# Designing a minibinder against ribosomal protein bS20

The target is the small ribosomal subunit protein bS20 from Actinomycetota.

Target sequence: MPNIKQQKKRVRTATRERLENLRYRSTVKTLTKRLQSAVAEGDEERAAAEHRELVRAIDKATSRRALHRNTAARKKAQAARLLSGS

Starting binder: DEEEQEIIERIRRNVRLLERMAEADEDDGEGNEAIRELARLFRRFARNPSRRNMRELERFIRSMARRYGGNNPAYVILFRRLLRALEELEQ

Predicted structure:
Amino acid sequence: MPNIKQQKKRVRTATRERLENLRYRSTVKTLTKRLQSAVAEGDEERAAAEHRELVRAIDKATSRRALHRNTAARKKAQAARLLSGS
Amino acid sequence: DEEEQEIIERIRRNVRLLERMAEADEDDGEGNEAIRELARLFRRFARNPSRRNMRELERFIRSMARRYGGNNPAYVILFRRLLRALEELEQ
């Protein structure tokens, strides 16, 4: 017979993990917007700092499996193109 | 006219930046299609800077500003620059 307590624990664990993954992905989105704003304003020092923070957040999300490695590579390439500007 | 070409080049740089930003916002497919259309309208205008092509580009930018302007401050900055640059061309 199914163990109802163990099934409830599995549901709570999955929900927490889903919420944590949403946080990692949301951080990447927020930092992407910060980088975009710094680039749009022409603030080169801020853009470099925001780029470093964004790369860190992408790596963290990848290590936590909130982002697939292929998605992470694509997001890093897009971030780098924003900085190159030329 | 050298002044007009400088303004058009400024518009071109901002459109390219919008394209890169839309690329980085890949979760918004509708927004990405809108930026591609903006770039297409700009290229048509750059090839033939008629009053008709300029008005079509301007109307599209204003429409985008109403739909997307509150969601991303970078887009607000760039849309305002584009509209100001088009206004300068009319003078």

All structures and outcomes here are computed rather than measured, so real binding may differ.

## The first helix, the fourth helix and the adjoining loop

We begin with two replacements in the binder, A to H at position 24 and I to R at position 77. A24, in helix 1, only grazes target T32, Q36, Q78 and L82, while I77, in helix 4, rests on target A40 and E41. If we introduce both, we see far looser predicted binding, and the starting design remains the incumbent. The model cannot place this variant reliably, so we have no contacts to read and cannot divide the blame.

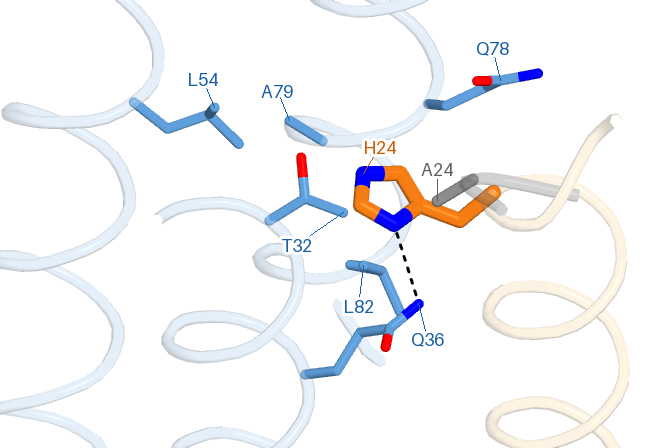
A to H at position 24 near target T32, Q36, Q78 and L82, with the old side chain gray, the new one orange and target residues blue. Only one of the repeated predictions is pictured each time, with dashes for its possible hydrogen bonds; the text counts only contacts that most of the models share.

The next variant combines E to L at position 26 with A to V at position 74. The binder's loop residue E26 forms salt bridges with target R74 and K75 and a hydrogen bond with Q78. Its A74, in helix 4, lies against target Q36. According to the prediction, the pair makes the binder far worse at holding the target, and both are dropped. No trustworthy complex emerges. Leucine cannot form salt bridges and branched valine may crowd Q36, so either could be responsible.

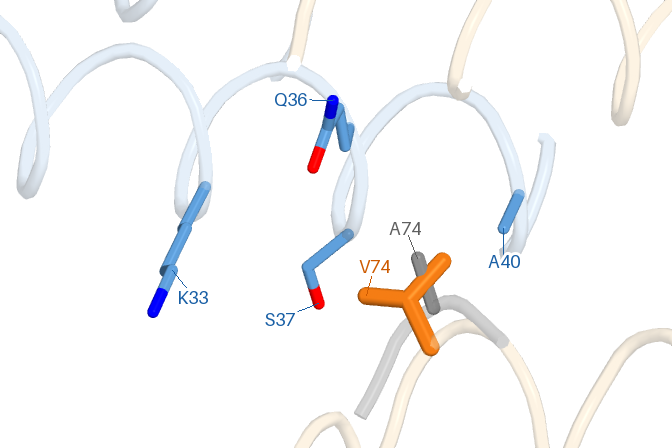
A to V at position 74 beside target K33, Q36, S37 and A40.

Now take L to I at position 17, where the leucine in helix 1 packs against target V39. The thing to know about this replacement is that it is predicted to weaken the interaction, so the incumbent stays. The binder's placement is again uncertain. Isoleucine is as large as leucine but branches nearer the backbone, which may fit poorly in these surroundings.

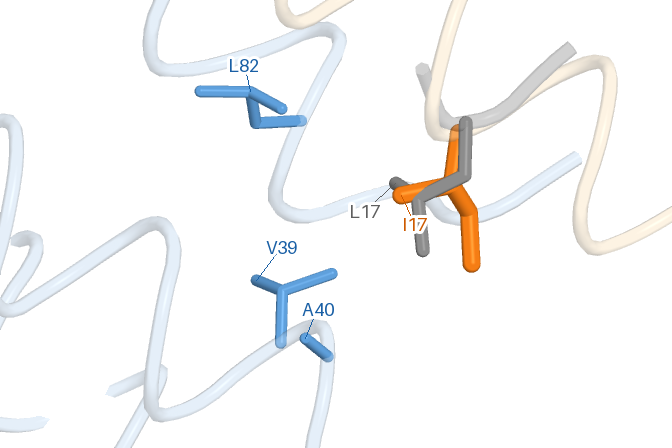
L to I at position 17 near target V39, A40 and L82.

In helix 4 we try R to K at position 81. This binder arginine donates a hydrogen bond to the backbone of target A40. For the lysine variant, the predicted affinity improves, and it becomes the incumbent. K81 keeps that bond, and binder A24 settles against target Q78. Meanwhile, binder R20 loses hold of target G85, and binder M21 loses its backbone hydrogen bond to target Q36. The contacts do not clearly explain the gain, though lysine's smaller tip may fit better at the end of the target helix.

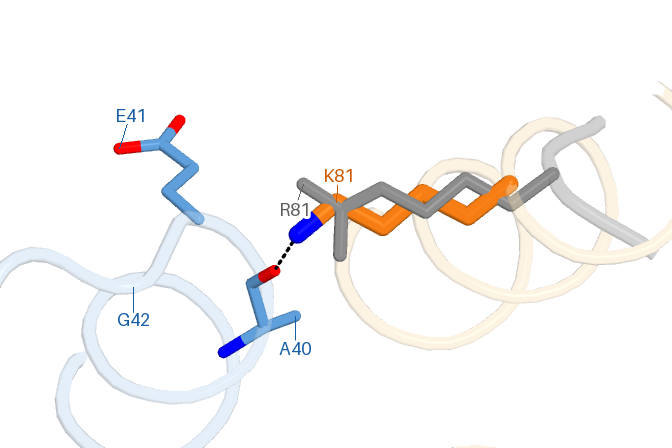
R to K at position 81 near target A40, E41 and G42.

Next comes N to E at position 72, in the loop before helix 4, where asparagine hydrogen-bonds to target Q36. With this replacement applied, predicted binding is roughly maintained, and the incumbent stands. E72 forms a salt bridge with target K33 instead. Binder R20 also bonds to the backbone of target R81, and binder M21 reaches target L82. One polar partner seems to substitute for another with little net effect.

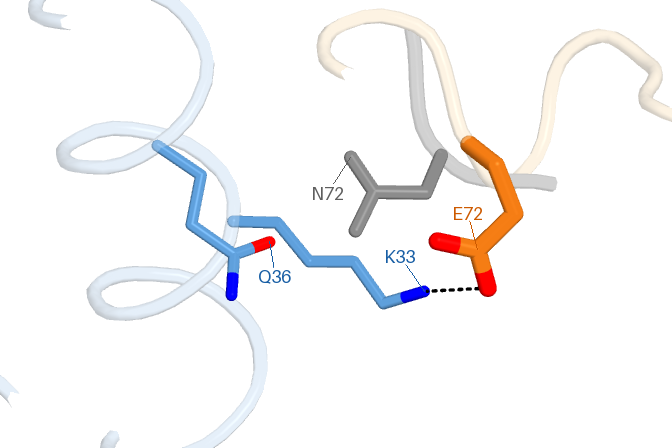
N to E at position 72 beside target K33 and Q36.

## Helix 1 opposite target V39 and L82

We return to the leucine on target V39 with L to Y at position 17. If we introduce tyrosine, the model gives looser binding, and we keep the incumbent. Y17 touches target V39, L82 and G85 and hydrogen-bonds to the backbone of L82, so the new contacts do not account for the loss. Perhaps the ring is awkwardly large here. A wider footprint need not mean a better design.

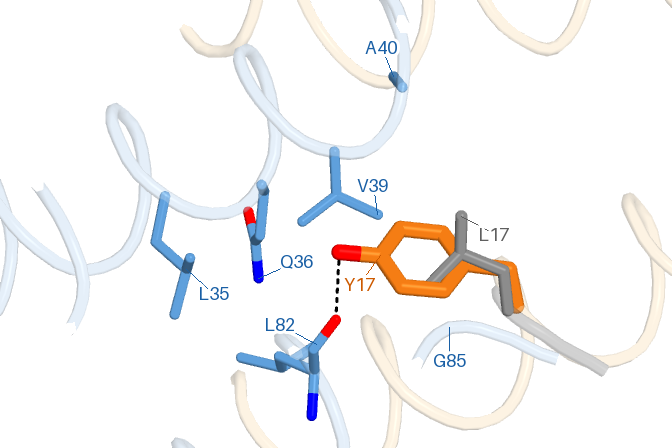
L to Y at position 17 among target V39, L82 and G85.

The following variant pairs L to I at position 17 with R to T at position 20. L17 sits on target V39, while binder R20 lies against target R81, bringing like charges together. According to the prediction, this pair makes the binder better at holding the target, and both replacements enter the incumbent. I17 stays on V39, and T20 nestles against target Q78, R81 and L82, although binder A24 leaves Q78. Relief of charge repulsion is a plausible reason. Isoleucine alone did worse, but that was in the starting design, and threonine is never tested alone, so the credit belongs to the pair.

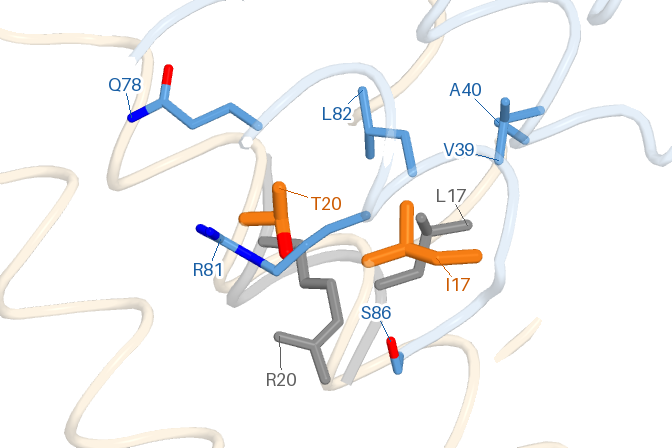
R to T at position 20 and L to I at position 17, with target V39, Q78, R81 and L82.

## Around target K33, Q36 and A40

Consider N to T at position 72, replacing the asparagine that bonds to target Q36. The thing to know here is that the modelled interaction weakens, so the asparagine stays. T72 finds no lasting partner, and neighboring binder N71 loses its hydrogen bond to target K33, although binder M21 gains contact with target L82. Unlike glutamate, threonine is probably too short to offer an alternative polar link.

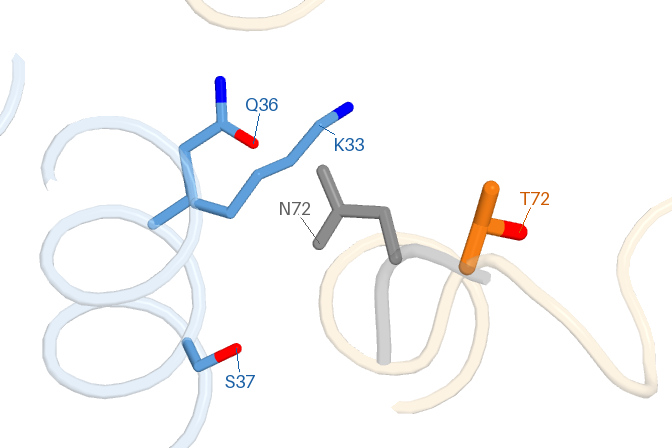
N to T at position 72 near target K33, Q36 and S37.

We now reverse an earlier replacement with K to R at position 81, where lysine bonds to the backbone of target A40. For this variant, the predicted affinity declines, and lysine is retained. Arginine bonds to the backbones of both A40 and E41 and packs on E41, so the contacts again fail to explain the result. Still, the preference for lysine now holds in two different backgrounds.

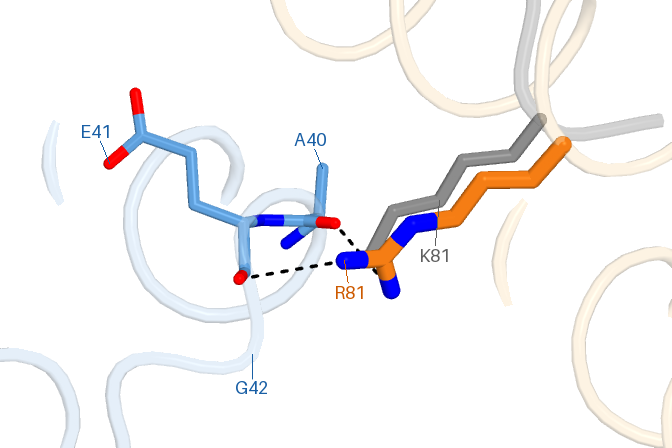
K to R at position 81 beside target A40, E41 and G42.

## The edge of the interface

Here we combine R to K at position 13 with E to D at position 26. Binder R13 only brushes target G85, and binder E26 has a salt bridge with target R74. With both applied, binding is expected to be about maintained, and neither is carried forward. Neither new residue holds a stable contact, and binder T20 slips off target R81. The E26 salt bridge therefore seems dispensable in this setting, perhaps because water competes well for exposed charges.

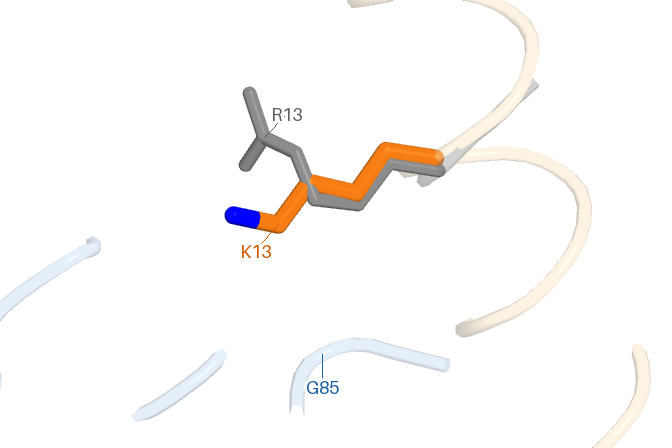
R to K at position 13 near target G85.

## Helix 4 and its loop opposite target Q36

Next is A to I at position 74, where alanine lies against target Q36. If we introduce isoleucine, predicted binding becomes much looser, and the incumbent is unchanged. I74 touches target Q36 and S37, but its neighbors let go. Binder N71 and N72 lose their hydrogen bonds to target K33 and Q36, and binder I77 loses target E41. Bulk branching close to the backbone probably wedges the helices apart, which would also fit the earlier valine variant.

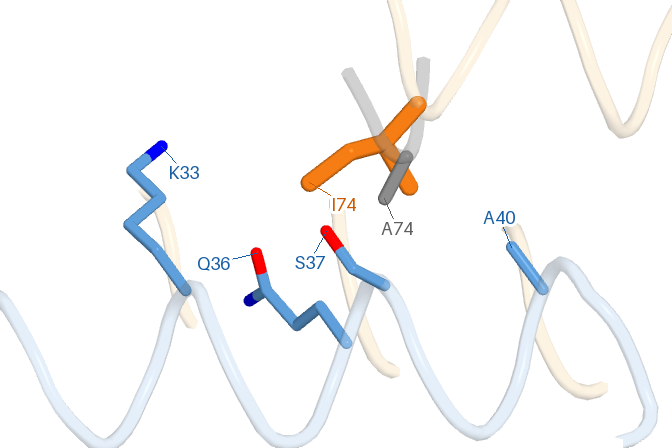
A to I at position 74 beside target K33, Q36, S37 and A40.

Another variant joins R to F at position 16 with A to I at position 74. Binder R16 rests on target S86, and A74 on target Q36. According to the prediction, the binder becomes far worse at holding the target, and both replacements are discarded. The model finds no dependable arrangement. Isoleucine at 74 was very costly alone, so we learn only that phenylalanine does not rescue it.

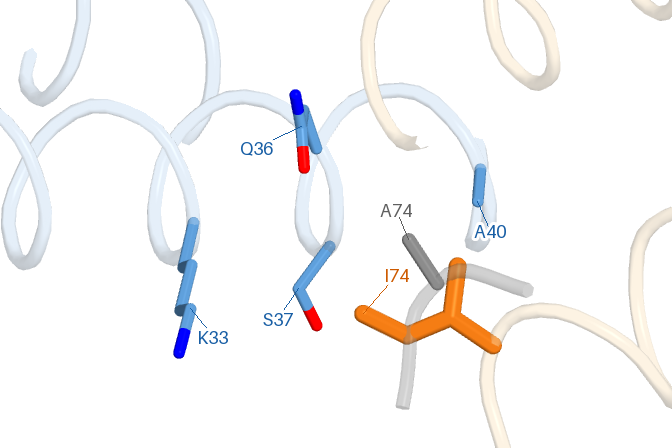
A to I at position 74 near target K33, Q36, S37 and A40, in the variant that also carries F16.

We revisit N to E at position 72, now in the incumbent carrying I17 and T20, where N72 still bonds to target Q36. The thing to know is that it leaves the predicted strength of the interaction about the same, so it is not adopted. E72 and binder D25 both form salt bridges with target K33, while binder N71 loses its bond to that lysine. K33 appears to exchange partners without much benefit.

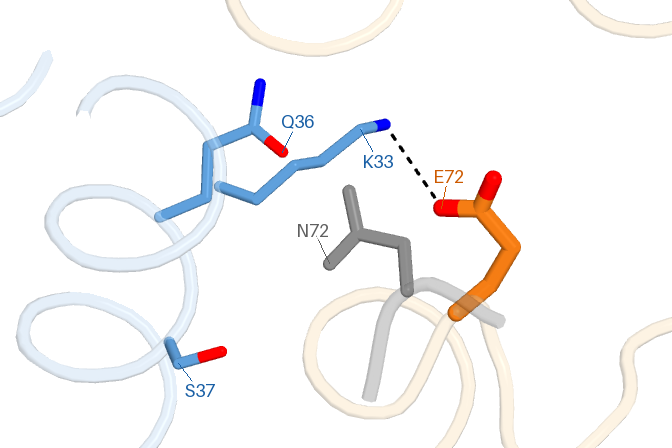
N to E at position 72 with target K33, Q36 and S37.

## Positions 23 to 26 opposite the target's C-terminal helix

Two acids become amides with E to N at position 23 and E to Q at position 26. Binder E23 forms a salt bridge with target R81, and E26 with target R74. For this variant, the computed affinity declines, and both glutamates stay. N23 merely skims target Q78, and Q26 has no persistent partner. Binder T20 leaves target Q78 and binder N71 leaves target K33, while binder A24 gains Q78 and binder K81 bonds to the backbone of target E41. Removing negative charge opposite a basic surface probably hurts. Since the bridge at 26 seemed dispensable earlier, E23 is the likelier contributor, but no variant isolates it.

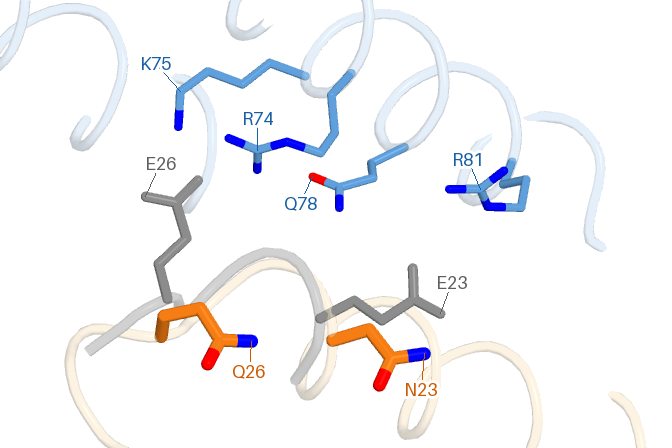
E to N at position 23 and E to Q at position 26, facing target R74, K75, Q78 and R81.

Now consider A to M at position 24, where alanine makes only glancing contact with target Q36 and Q78. With methionine applied, predicted binding is enhanced, and this variant becomes the incumbent. M24 packs against target Q78 and L82, while binder T20 gives up target R81. A flexible, nonpolar chain probably fills space that alanine left empty. Histidine is more rigid and polar, but its earlier trial included R77 and cannot settle the comparison.

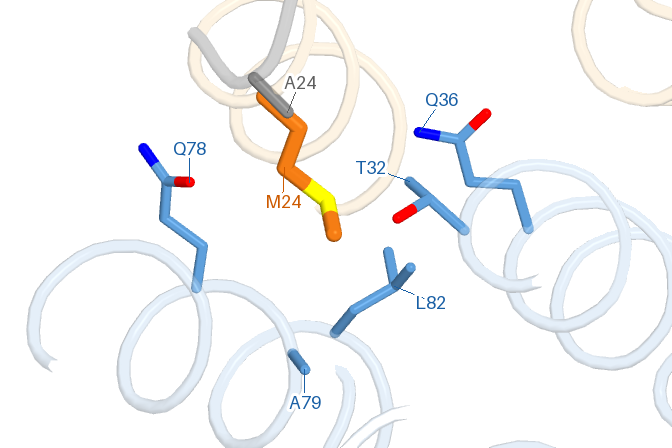
A to M at position 24 among target T32, Q36, Q78, A79 and L82.

## Helix 4 along target Q36 to E41

We try A to E at position 74, again replacing the alanine on target Q36. If we introduce glutamate, predicted binding stays about steady, and the incumbent keeps alanine. E74 still packs on Q36 and forms a salt bridge with target K33, as does binder D25. Binder M21 gains target L82, but binder N72 loses its bond to Q36. Size alone is evidently not the obstacle at 74. Glutamate, unbranched near the backbone, can probably bend away toward K33 as isoleucine cannot.

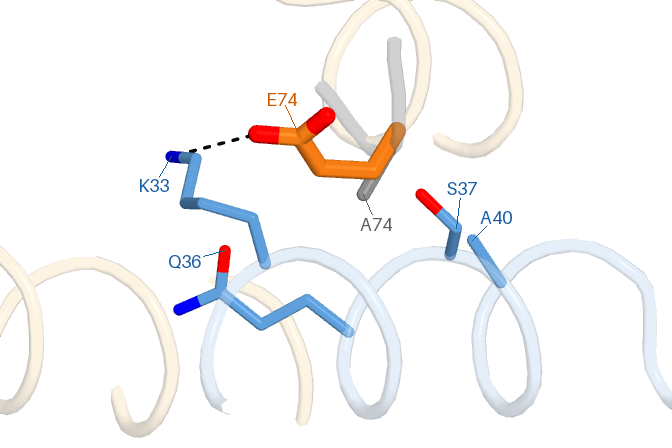
A to E at position 74 beside target K33, Q36, S37 and A40.

Next we pair E to R at position 9 with I to T at position 77. Binder E9 has no regular contact with the target, while I77 covers target A40 and E41. According to the prediction, the binder is no better or worse at holding the target, so neither replacement is kept. R9 also stays clear of the target, and T77 retains only A40. The packing on E41 seems to matter little.

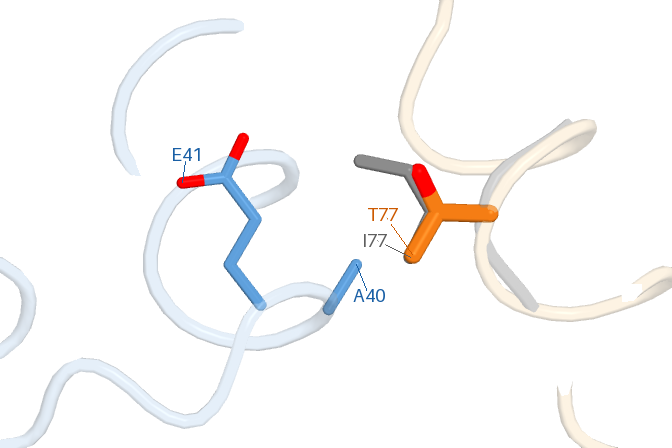
I to T at position 77 near target A40 and E41.

## The whole interface

The best design carries L to I at position 17, R to T at position 20, A to M at position 24 and R to K at position 81. It is predicted to bind far better than the starting design, and the model is confident in its interface.

Final binder: DEEEQEIIERIRRNVRILETMAEMDEDDGEGNEAIRELARLFRRFARNPSRRNMRELERFIRSMARRYGGNNPAYVILFRKLLRALEELEQ

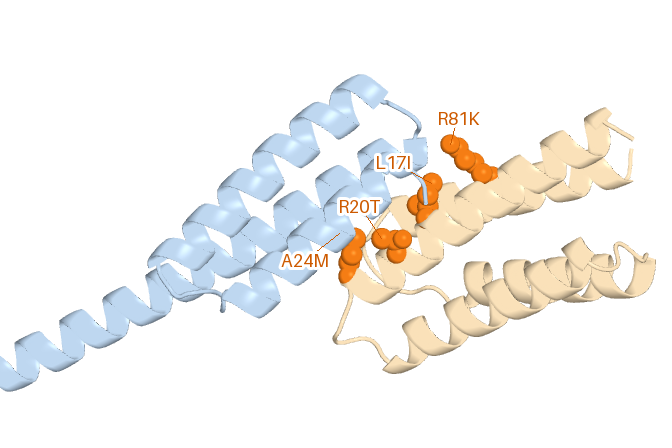
The final complex, with the target pale blue, the binder pale orange and side chains that differ from the start as orange spheres.

On the binder's helix 1, the predictions favor close, largely nonpolar packing. I17 covers target V39 and L82, T20 and M24 meet target Q78 and L82, and M21 rests on target Q36. Position 24 benefits from a long, flexible side chain. Small, uncharged T20 works together with I17, and E23 supplies a negative charge opposite target R81.

On helix 4 and its loop, the predictions favor alanine at 74 against target Q36, with glutamate tolerated. Binder I77 and L78 cover target A40, though threonine appears acceptable at 77, and lysine is preferred at 81 for bonding to the A40 backbone. Binder N71 and N72 provide hydrogen bonds to target K33 and Q36, and position 72 seems to need a polar side chain that reaches one of them.

The predictions argue against isoleucine, and probably valine, at 74, tyrosine at 17, threonine at 72, arginine at 81, and neutralizing both E23 and E26. They also suggest keeping positive charge away from target R81. Above all, they favor side chains that fit without displacing their neighbors, since added contacts alone often bring no predicted gain.